# A minibinder against a PepSY domain-containing protein

The binder covers a surface of strands and adjoining loops on a PepSY domain-containing protein from Lichenibacterium. This surface offers tyrosine rings, acidic side chains and exposed backbone groups. All structures and binding effects described here are computed, and none is measured.

Target sequence: MTDNGPTSKMFTVFNALRERLSAADLTFAPAAYRDDAMSLVVNEPGEYWEIDVLEDGTVDVEVYVSQGLSDDPAGDIDRLIQRNSDEEPTPPPSERN

Starting binder: SKPATPEEKKKLEEAGRELAPEIAREMLKNGVEKASKVTQKIRGREATFFVRPSKNPKVDAYDVLVNIDVGKRAIGINLTIPKKDLQ

Structure prediction before any mutation:
Amino acid sequence: MTDNGPTSKMFTVFNALRERLSAADLTFAPAAYRDDAMSLVVNEPGEYWEIDVLEDGTVDVEVYVSQGLSDDPAGDIDRLIQRNSDEEPTPPPSERN
Amino acid sequence: SKPATPEEKKKLEEAGRELAPEIAREMLKNGVEKASKVTQKIRGREATFFVRPSKNPKVDAYDVLVNIDVGKRAIGINLTIPKKDLQ
Repeated sequence: MTDNGPTSKMFTVFNALRERLSAADLTFAPAAYRDDAMSLVVNEPGEYWEIDVLEDGTVDVEVYVSQGLSDDPAGDIDRLIQRNSDEEPTPPPSERN
Repeated sequence: SKPATPEEKKKLEEAGRELAPEIAREMLKNGVEKASKVTQKIRGREATFFVRPSKNPKVDAYDVLVNIDVGKRAIGINLTIPKKDLQ
């Protein structure tokens, strides 16, 4: 007998992911960001991974990446200028960066 | 970079938790409505603070997602701070 559908699937997927992360010896923690998901957060140097397991067992992944201080500021500026042609970027980072 | 000692990690985590509300307060002051990030050094380590409006529509808060490079690994800190607490 299965239990009540999406909650059972969510828990099953969440636990399987947690076991896989543990087996890979990754640093992770549970979190609650969305009211329709259970989350696992994984941190690696410069990377913050949000793994959201939805009620229906769907897995959404969002990764936040630090760009850090440039090793080649002049080169990075040149690349920015070259990239900035006719493509509309997403809103820029905070001015406080 | 050199792996952090347990004592160093503890101090880094304490510093990260202390700075997170300050960074969130600046984001609130500047009316930040989208995900933003601030990277700075804390005790010689690169720390990135990702700040975004909470994904939970029932709370008026910022999520502060902190990533501190400690060598082979990173320290993660997850805070959700109601905007009323940042005034």

The binder meets the target with four strands and their loops. Each round changes the best binder so far, called the reference, and is compared with it.

## The acidic patch and the binder's outer strands

Round 1 introduces K to L at position 37, E to M at 46 and K to E at 55, and predicted binding declines sharply. The variant has no reliable placement on the target. In the reference, binder K37 hydrogen-bonds to the backbone of target V65, which a leucine side chain cannot do. Binder K55 forms salt bridges with target E50 and E62, which would probably repel glutamate. The changes' separate effects are unknown.

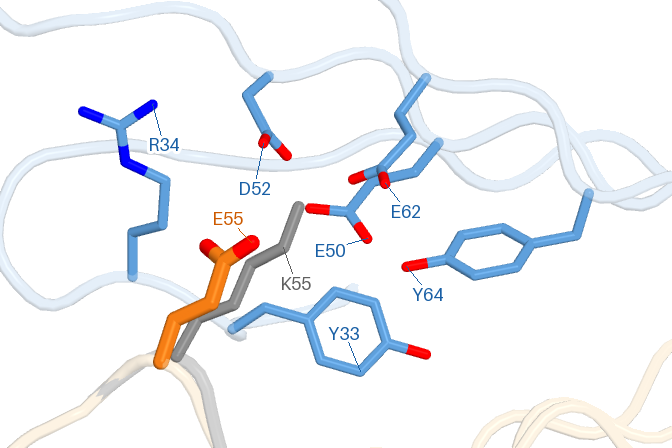
K to E at position 55, overlaid on the earlier pose near target R34, E50 and E62, with the old side chain gray, the new one orange and target residues blue. Each close-up shows one of several predicted models, with close polar atoms joined by dashes; the text counts only contacts that most of the models share.

Round 2, with L to M at position 65, D to S at 69 and R to K at 73, is a predicted improvement and becomes the reference. Binder M65, in strand 3, still rests against target Y48 and Y64 but leaves Y33. Binder S69 sits against target P45, which aspartate only grazed. In strand 4, binder K73 keeps the hydrogen bond to the backbone of target D25 and moves its salt bridge from E44 to D25. Removing a negative charge near an acidic surface may help, but no change is isolated.

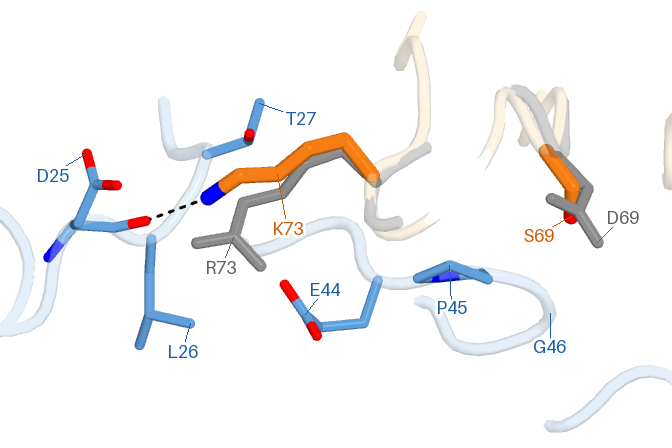
R to K at position 73 and D to S at 69, with target D25, E44 and P45.

## The contact with the target's P45 turn

In round 3, the variant with A to S at position 74 is predicted to bind far more weakly, and its position on the target is uncertain. Binder A74, in strand 4, nestles against target N43, E44 and P45. Serine's added hydroxyl may lack room or a partner there.

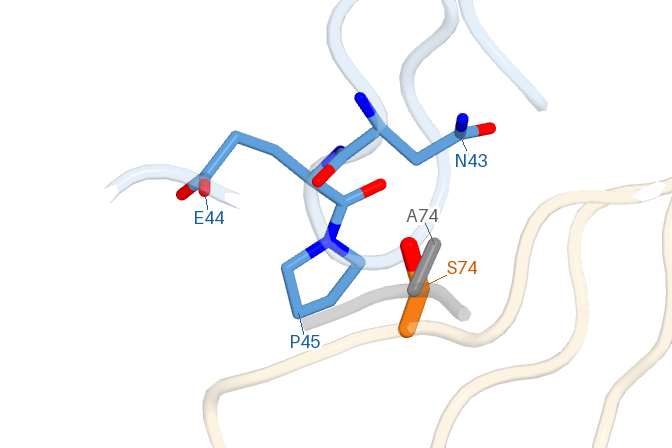
A to S at position 74, beside target N43, E44 and P45.

## The tyrosines and the target's strand edge

In round 4, T to E at position 39, F to L at 50 and P to M at 57 make predicted binding much weaker. Binder E39 keeps a hydrogen bond to target S66 and adds one to the backbone of Q67. However, binder L50 reaches only target Y48 and Y64, whereas phenylalanine also covered V65 and S66. Binder M57 loses proline's contact with target D35, and binder M65 slips off target Y64. Poorer packing plausibly outweighs the new bond.

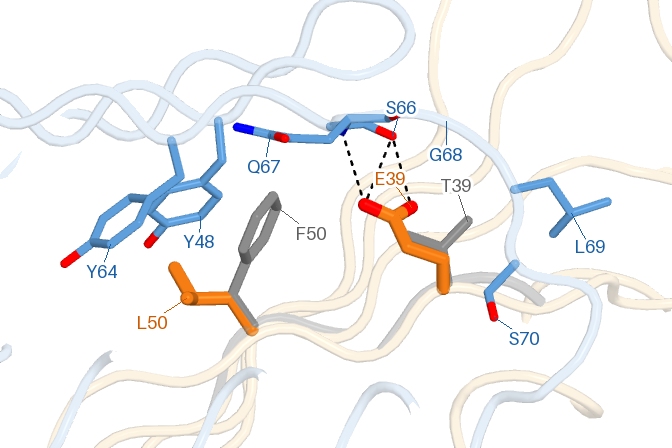
T to E at position 39 and F to L at 50, with the old binder overlaid on the new pose near target Y48, Y64, S66 and Q67.

Round 5 combines K to D at position 37, M to H at 65 and A to G at 74, and the binder is expected to bind far less avidly. No dependable pose emerges. Aspartate cannot donate lysine's hydrogen bond to target V65, histidine puts a polar ring against target Y48 and Y64, and glycine removes the methyl beside target P45. Any of these could contribute.

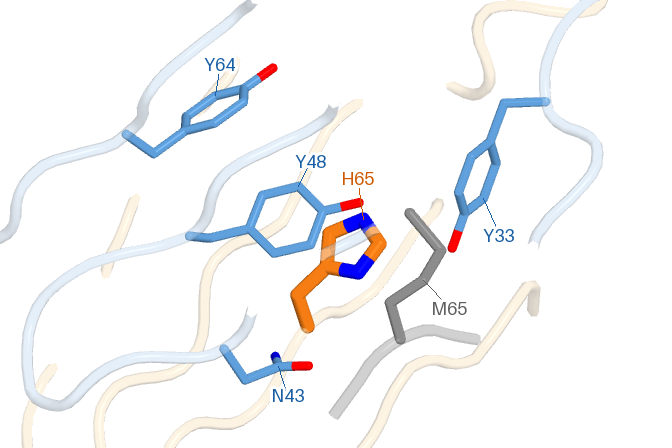
M to H at position 65, near target Y48 and Y64.

In round 6, predicted affinity for the variant with E to Y at position 46 falls steeply. Binder E46, in strand 2, lies against target G68 and hydrogen-bonds to the backbone of L69, while tyrosine makes no lasting contact. Binder P57 also leaves target D35, and new contacts elsewhere do not compensate. A carboxylate appears to suit this backbone better than a bulky ring.

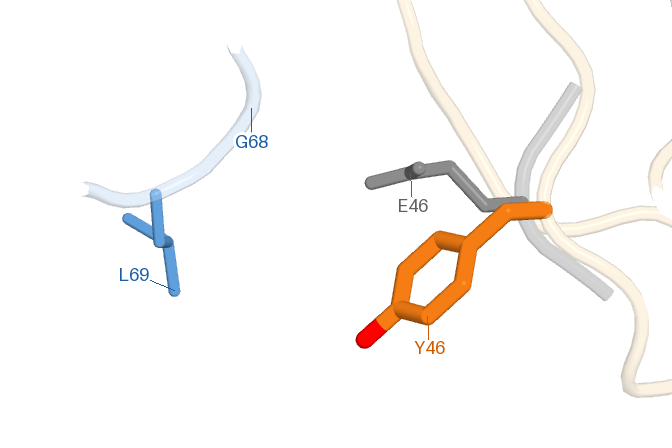
E to Y at position 46, beside target G68 and L69.

## The binder's loops and central strand

When round 7 introduces G to F at position 71, predicted binding declines. Both residues in this binder loop only brush target P45. Binder S69 gains a hydrogen bond to the backbone of target G46, while binder P57 loses target D35. These contacts do not clearly explain the decline, although the loop may need glycine's flexibility.

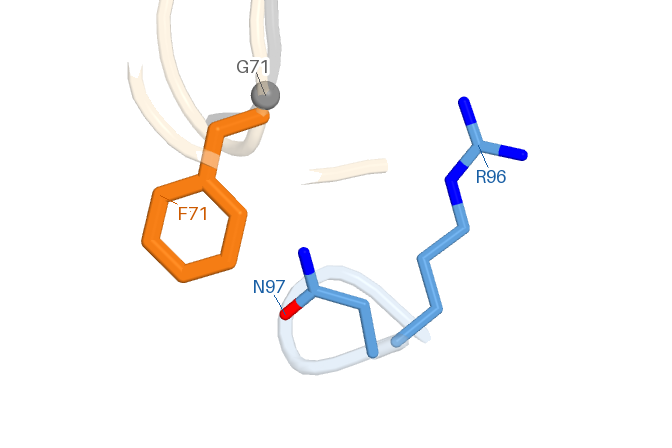
G to F at position 71, with target R96 and N97.

Round 8, with F to K at position 50, R to H at 52 and P to N at 57, is a large predicted regression. The model cannot place this variant with confidence. Lysine puts a charge where binder F50 met the target's tyrosines, and the contact of binder P57 with target D35 is at risk. Histidine, shorter and mostly neutral, is unlikely to reproduce the salt bridges from binder R52 to target E50 and E62.

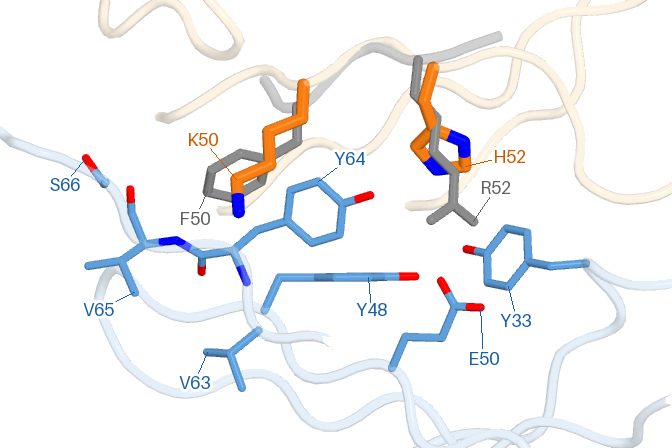
F to K at position 50 and R to H at 52, overlaid on the earlier pose near target Y48, E50 and Y64.

In round 9, the variant with K to R at position 55 is predicted to bind far more weakly. Arginine in this binder loop keeps the salt bridges to target E50 and E62 and adds D52, but loses lysine's packing against R34. The contacts hardly account for so large a drop, but positive charge alone seems insufficient.

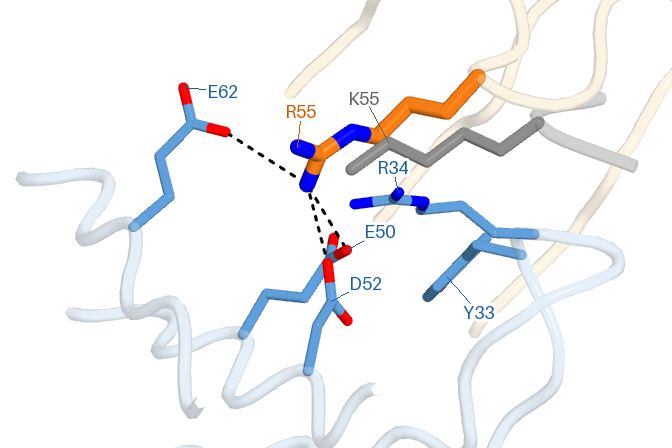
K to R at position 55, among target R34, E50, D52 and E62.

## The strand edge and the flanking charges

In round 10, E to D at position 46, F to L at 50 and K to M at 73 make predicted binding much weaker. The binding geometry is unresolved. Aspartate may be too short to reach the backbone of target L69, and methionine cannot form lysine's polar bonds with target D25. Binder L50 appears in a large decline, as in round 4, again with other changes.

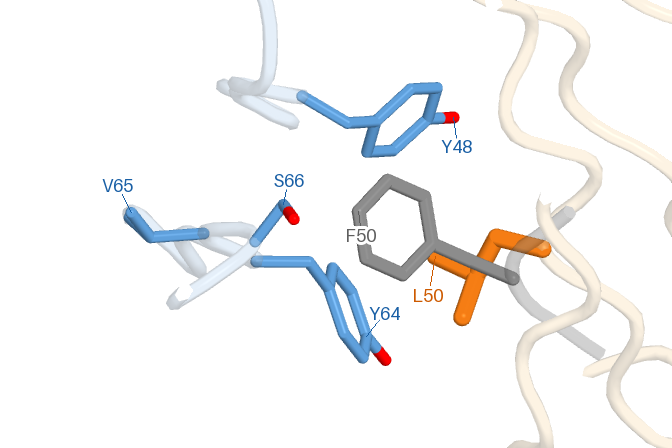
F to L at position 50, near target Y48, Y64, V65 and S66.

With K to Q at position 37 in round 11, the binder is expected to bind far more avidly, and this variant becomes the reference. In strand 1, glutamine keeps lysine's hydrogen bond to the backbone of target V65, adds one to that of Q67, and lies against S66 as well as Q67. An amide can both donate and accept hydrogen bonds, which probably suits this exposed backbone. Elsewhere, binder T39 gains target L69 and binder K55 gains target D52, while binder K58 loses its salt bridge to target D35.

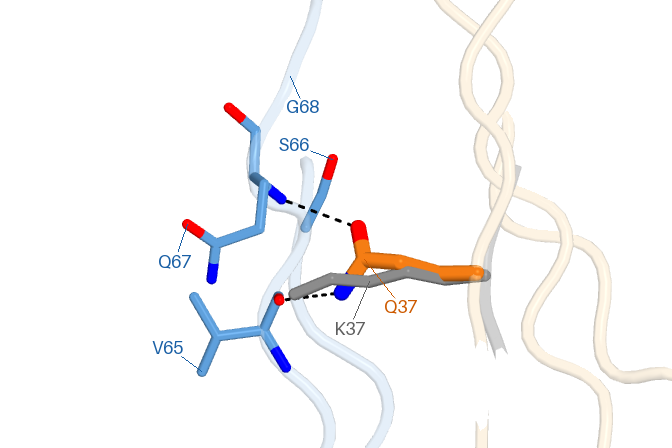
K to Q at position 37, along target V65, S66, Q67 and G68.

In round 12, predicted affinity for the variant with R to W at position 52, K to E at 55 and K to W at 73 drops sharply. No trustworthy complex is obtained. The changes remove the positive charges facing target E50, D52 and E62, add a negative one there, and replace the lysine bonded to target D25. Lost charge pairing is a likely cause.

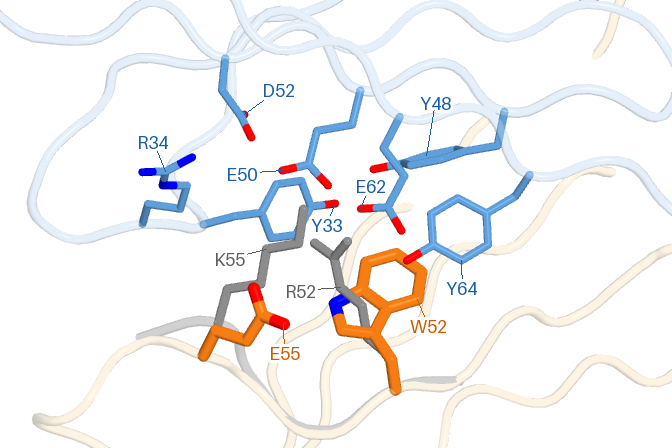
R to W at position 52 and K to E at 55, overlaid on the earlier pose near target E50, D52 and E62.

## The binder's helix and the margins of its sheet

When round 13 introduces E to K at position 18, predicted binding holds about steady, and the reference stays. Neither residue at this helix position engages the target, which probably explains why the charge reversal is tolerated.

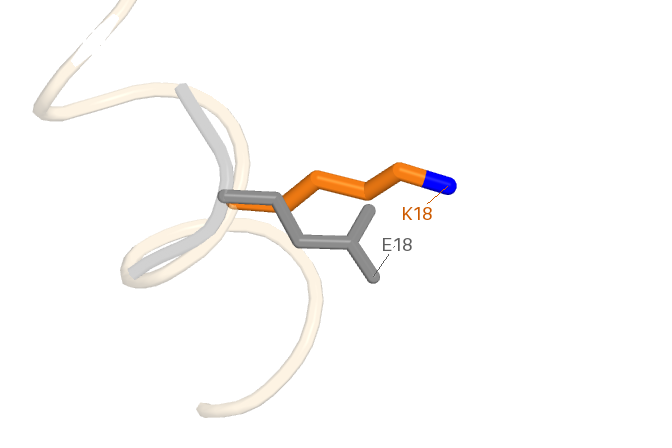
E to K at position 18, with no target residue close enough to draw.

Round 14, with R to V at position 52, N to G at 56 and G to S at 76, is a large predicted regression. The variant's placement is unreliable. Valine cannot replace the salt bridges of binder R52 or its hydrogen bond to target Y64. Glycine at 56 may loosen the backbone pairing with target Y33, and serine at 76 adds bulk near target N43.

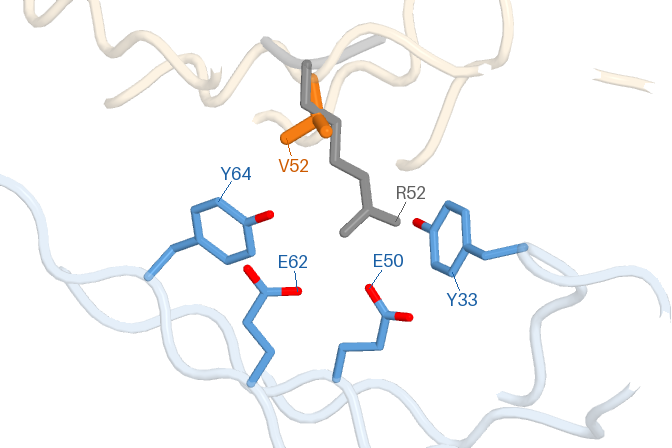
R to V at position 52, overlaid on the earlier pose near target E50, E62 and Y64.

In round 15, the variant with N to E at position 30 is predicted to bind about as well as the reference, which stays. This helix position has no persistent target contact before or after.

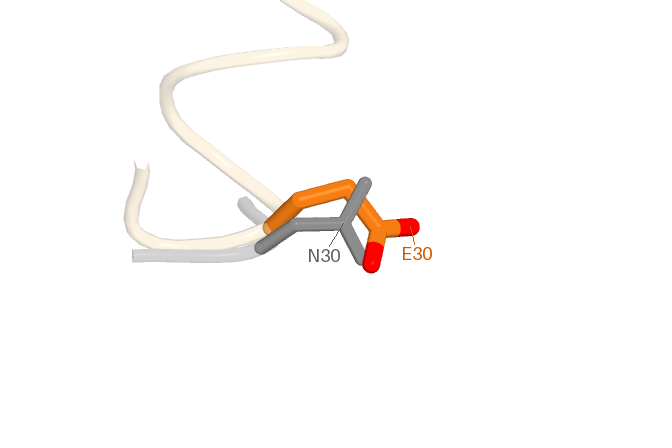
N to E at position 30, with no target residue close enough to draw.

In round 16, E to K at position 18, S to A at 36 and R to M at 43 leave predicted binding about the same and are not carried forward. These binder positions, in the helix, strand 1 and a loop, stay out of regular contact with the target.

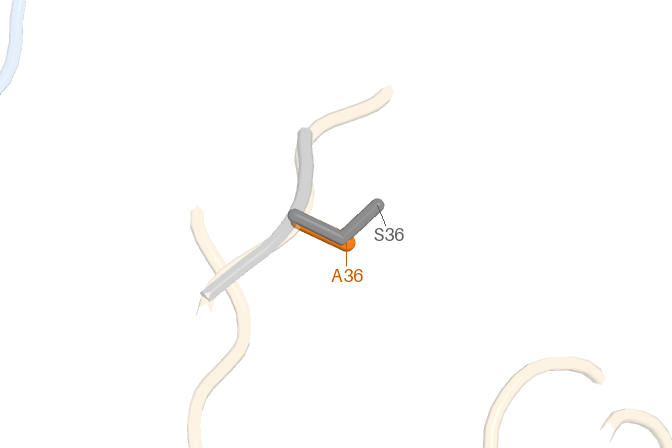
S to A at position 36, with no target residue close enough to draw.

Round 17 combines Q to G at position 37, E to R at 46 and K to P at 58, and the binder is expected to bind far less avidly. None of the new residues holds a target contact, so the bonds to the backbone of target V65, Q67 and L69 disappear, along with the slight contact with D35. Binder T48 also loses its hydrogen bond to target S66, and binder N56 its pairing with target Y33. The interface appears to loosen broadly.

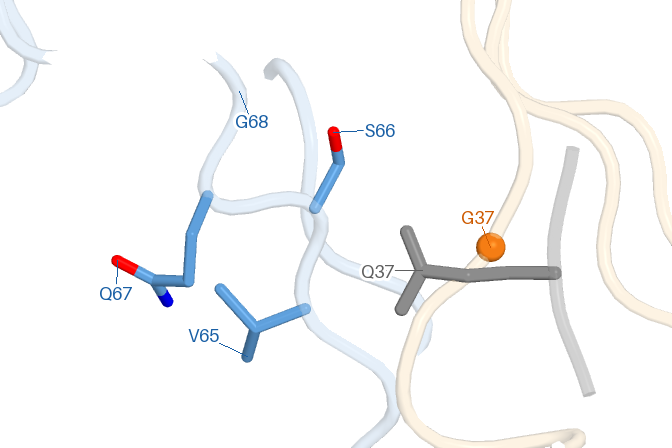
Q to G at position 37, beside target V65, S66, Q67 and G68.

## What the target favors

The best design is the round 11 variant, carrying K to Q at position 37, L to M at 65, D to S at 69 and R to K at 73. It is predicted to bind far better than the start, with a confidently modelled interface.

Final binder: SKPATPEEKKKLEEAGRELAPEIAREMLKNGVEKASQVTQKIRGREATFFVRPSKNPKVDAYDVMVNISVGKKAIGINLTIPKKDLQ

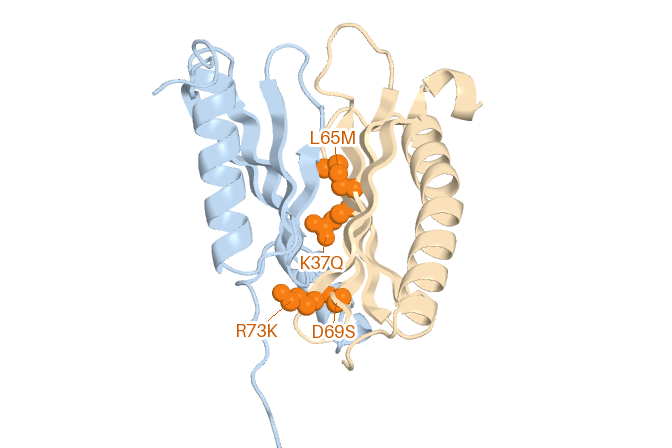
The whole final complex, with the target pale blue, the binder pale orange and side chains that differ from the start as orange spheres.

The predictions favor hydrogen-bonding side chains along target V65 to L69, especially binder Q37 and E46, supported by T39 and T48. They favor hydrophobic cover for target Y48 and Y64 from binder F50 and M65, and positive charge at binder R52 and K55 facing target E50, D52 and E62. The evidence for positions 50, 52 and 65 comes only from combined changes. Around target N43 to E47, the modelled fit uses a small nonpolar residue at binder position 74 and the hydrogen bonds of binder N67, which is never varied.

The predictions argue against tyrosine at binder position 46, arginine at 55, phenylalanine at 71 and serine at 74, and probably against removing the positive charges that face the acidic patch. Binder positions 18, 30, 36 and 43 tolerate the changes tried but offer no predicted gain.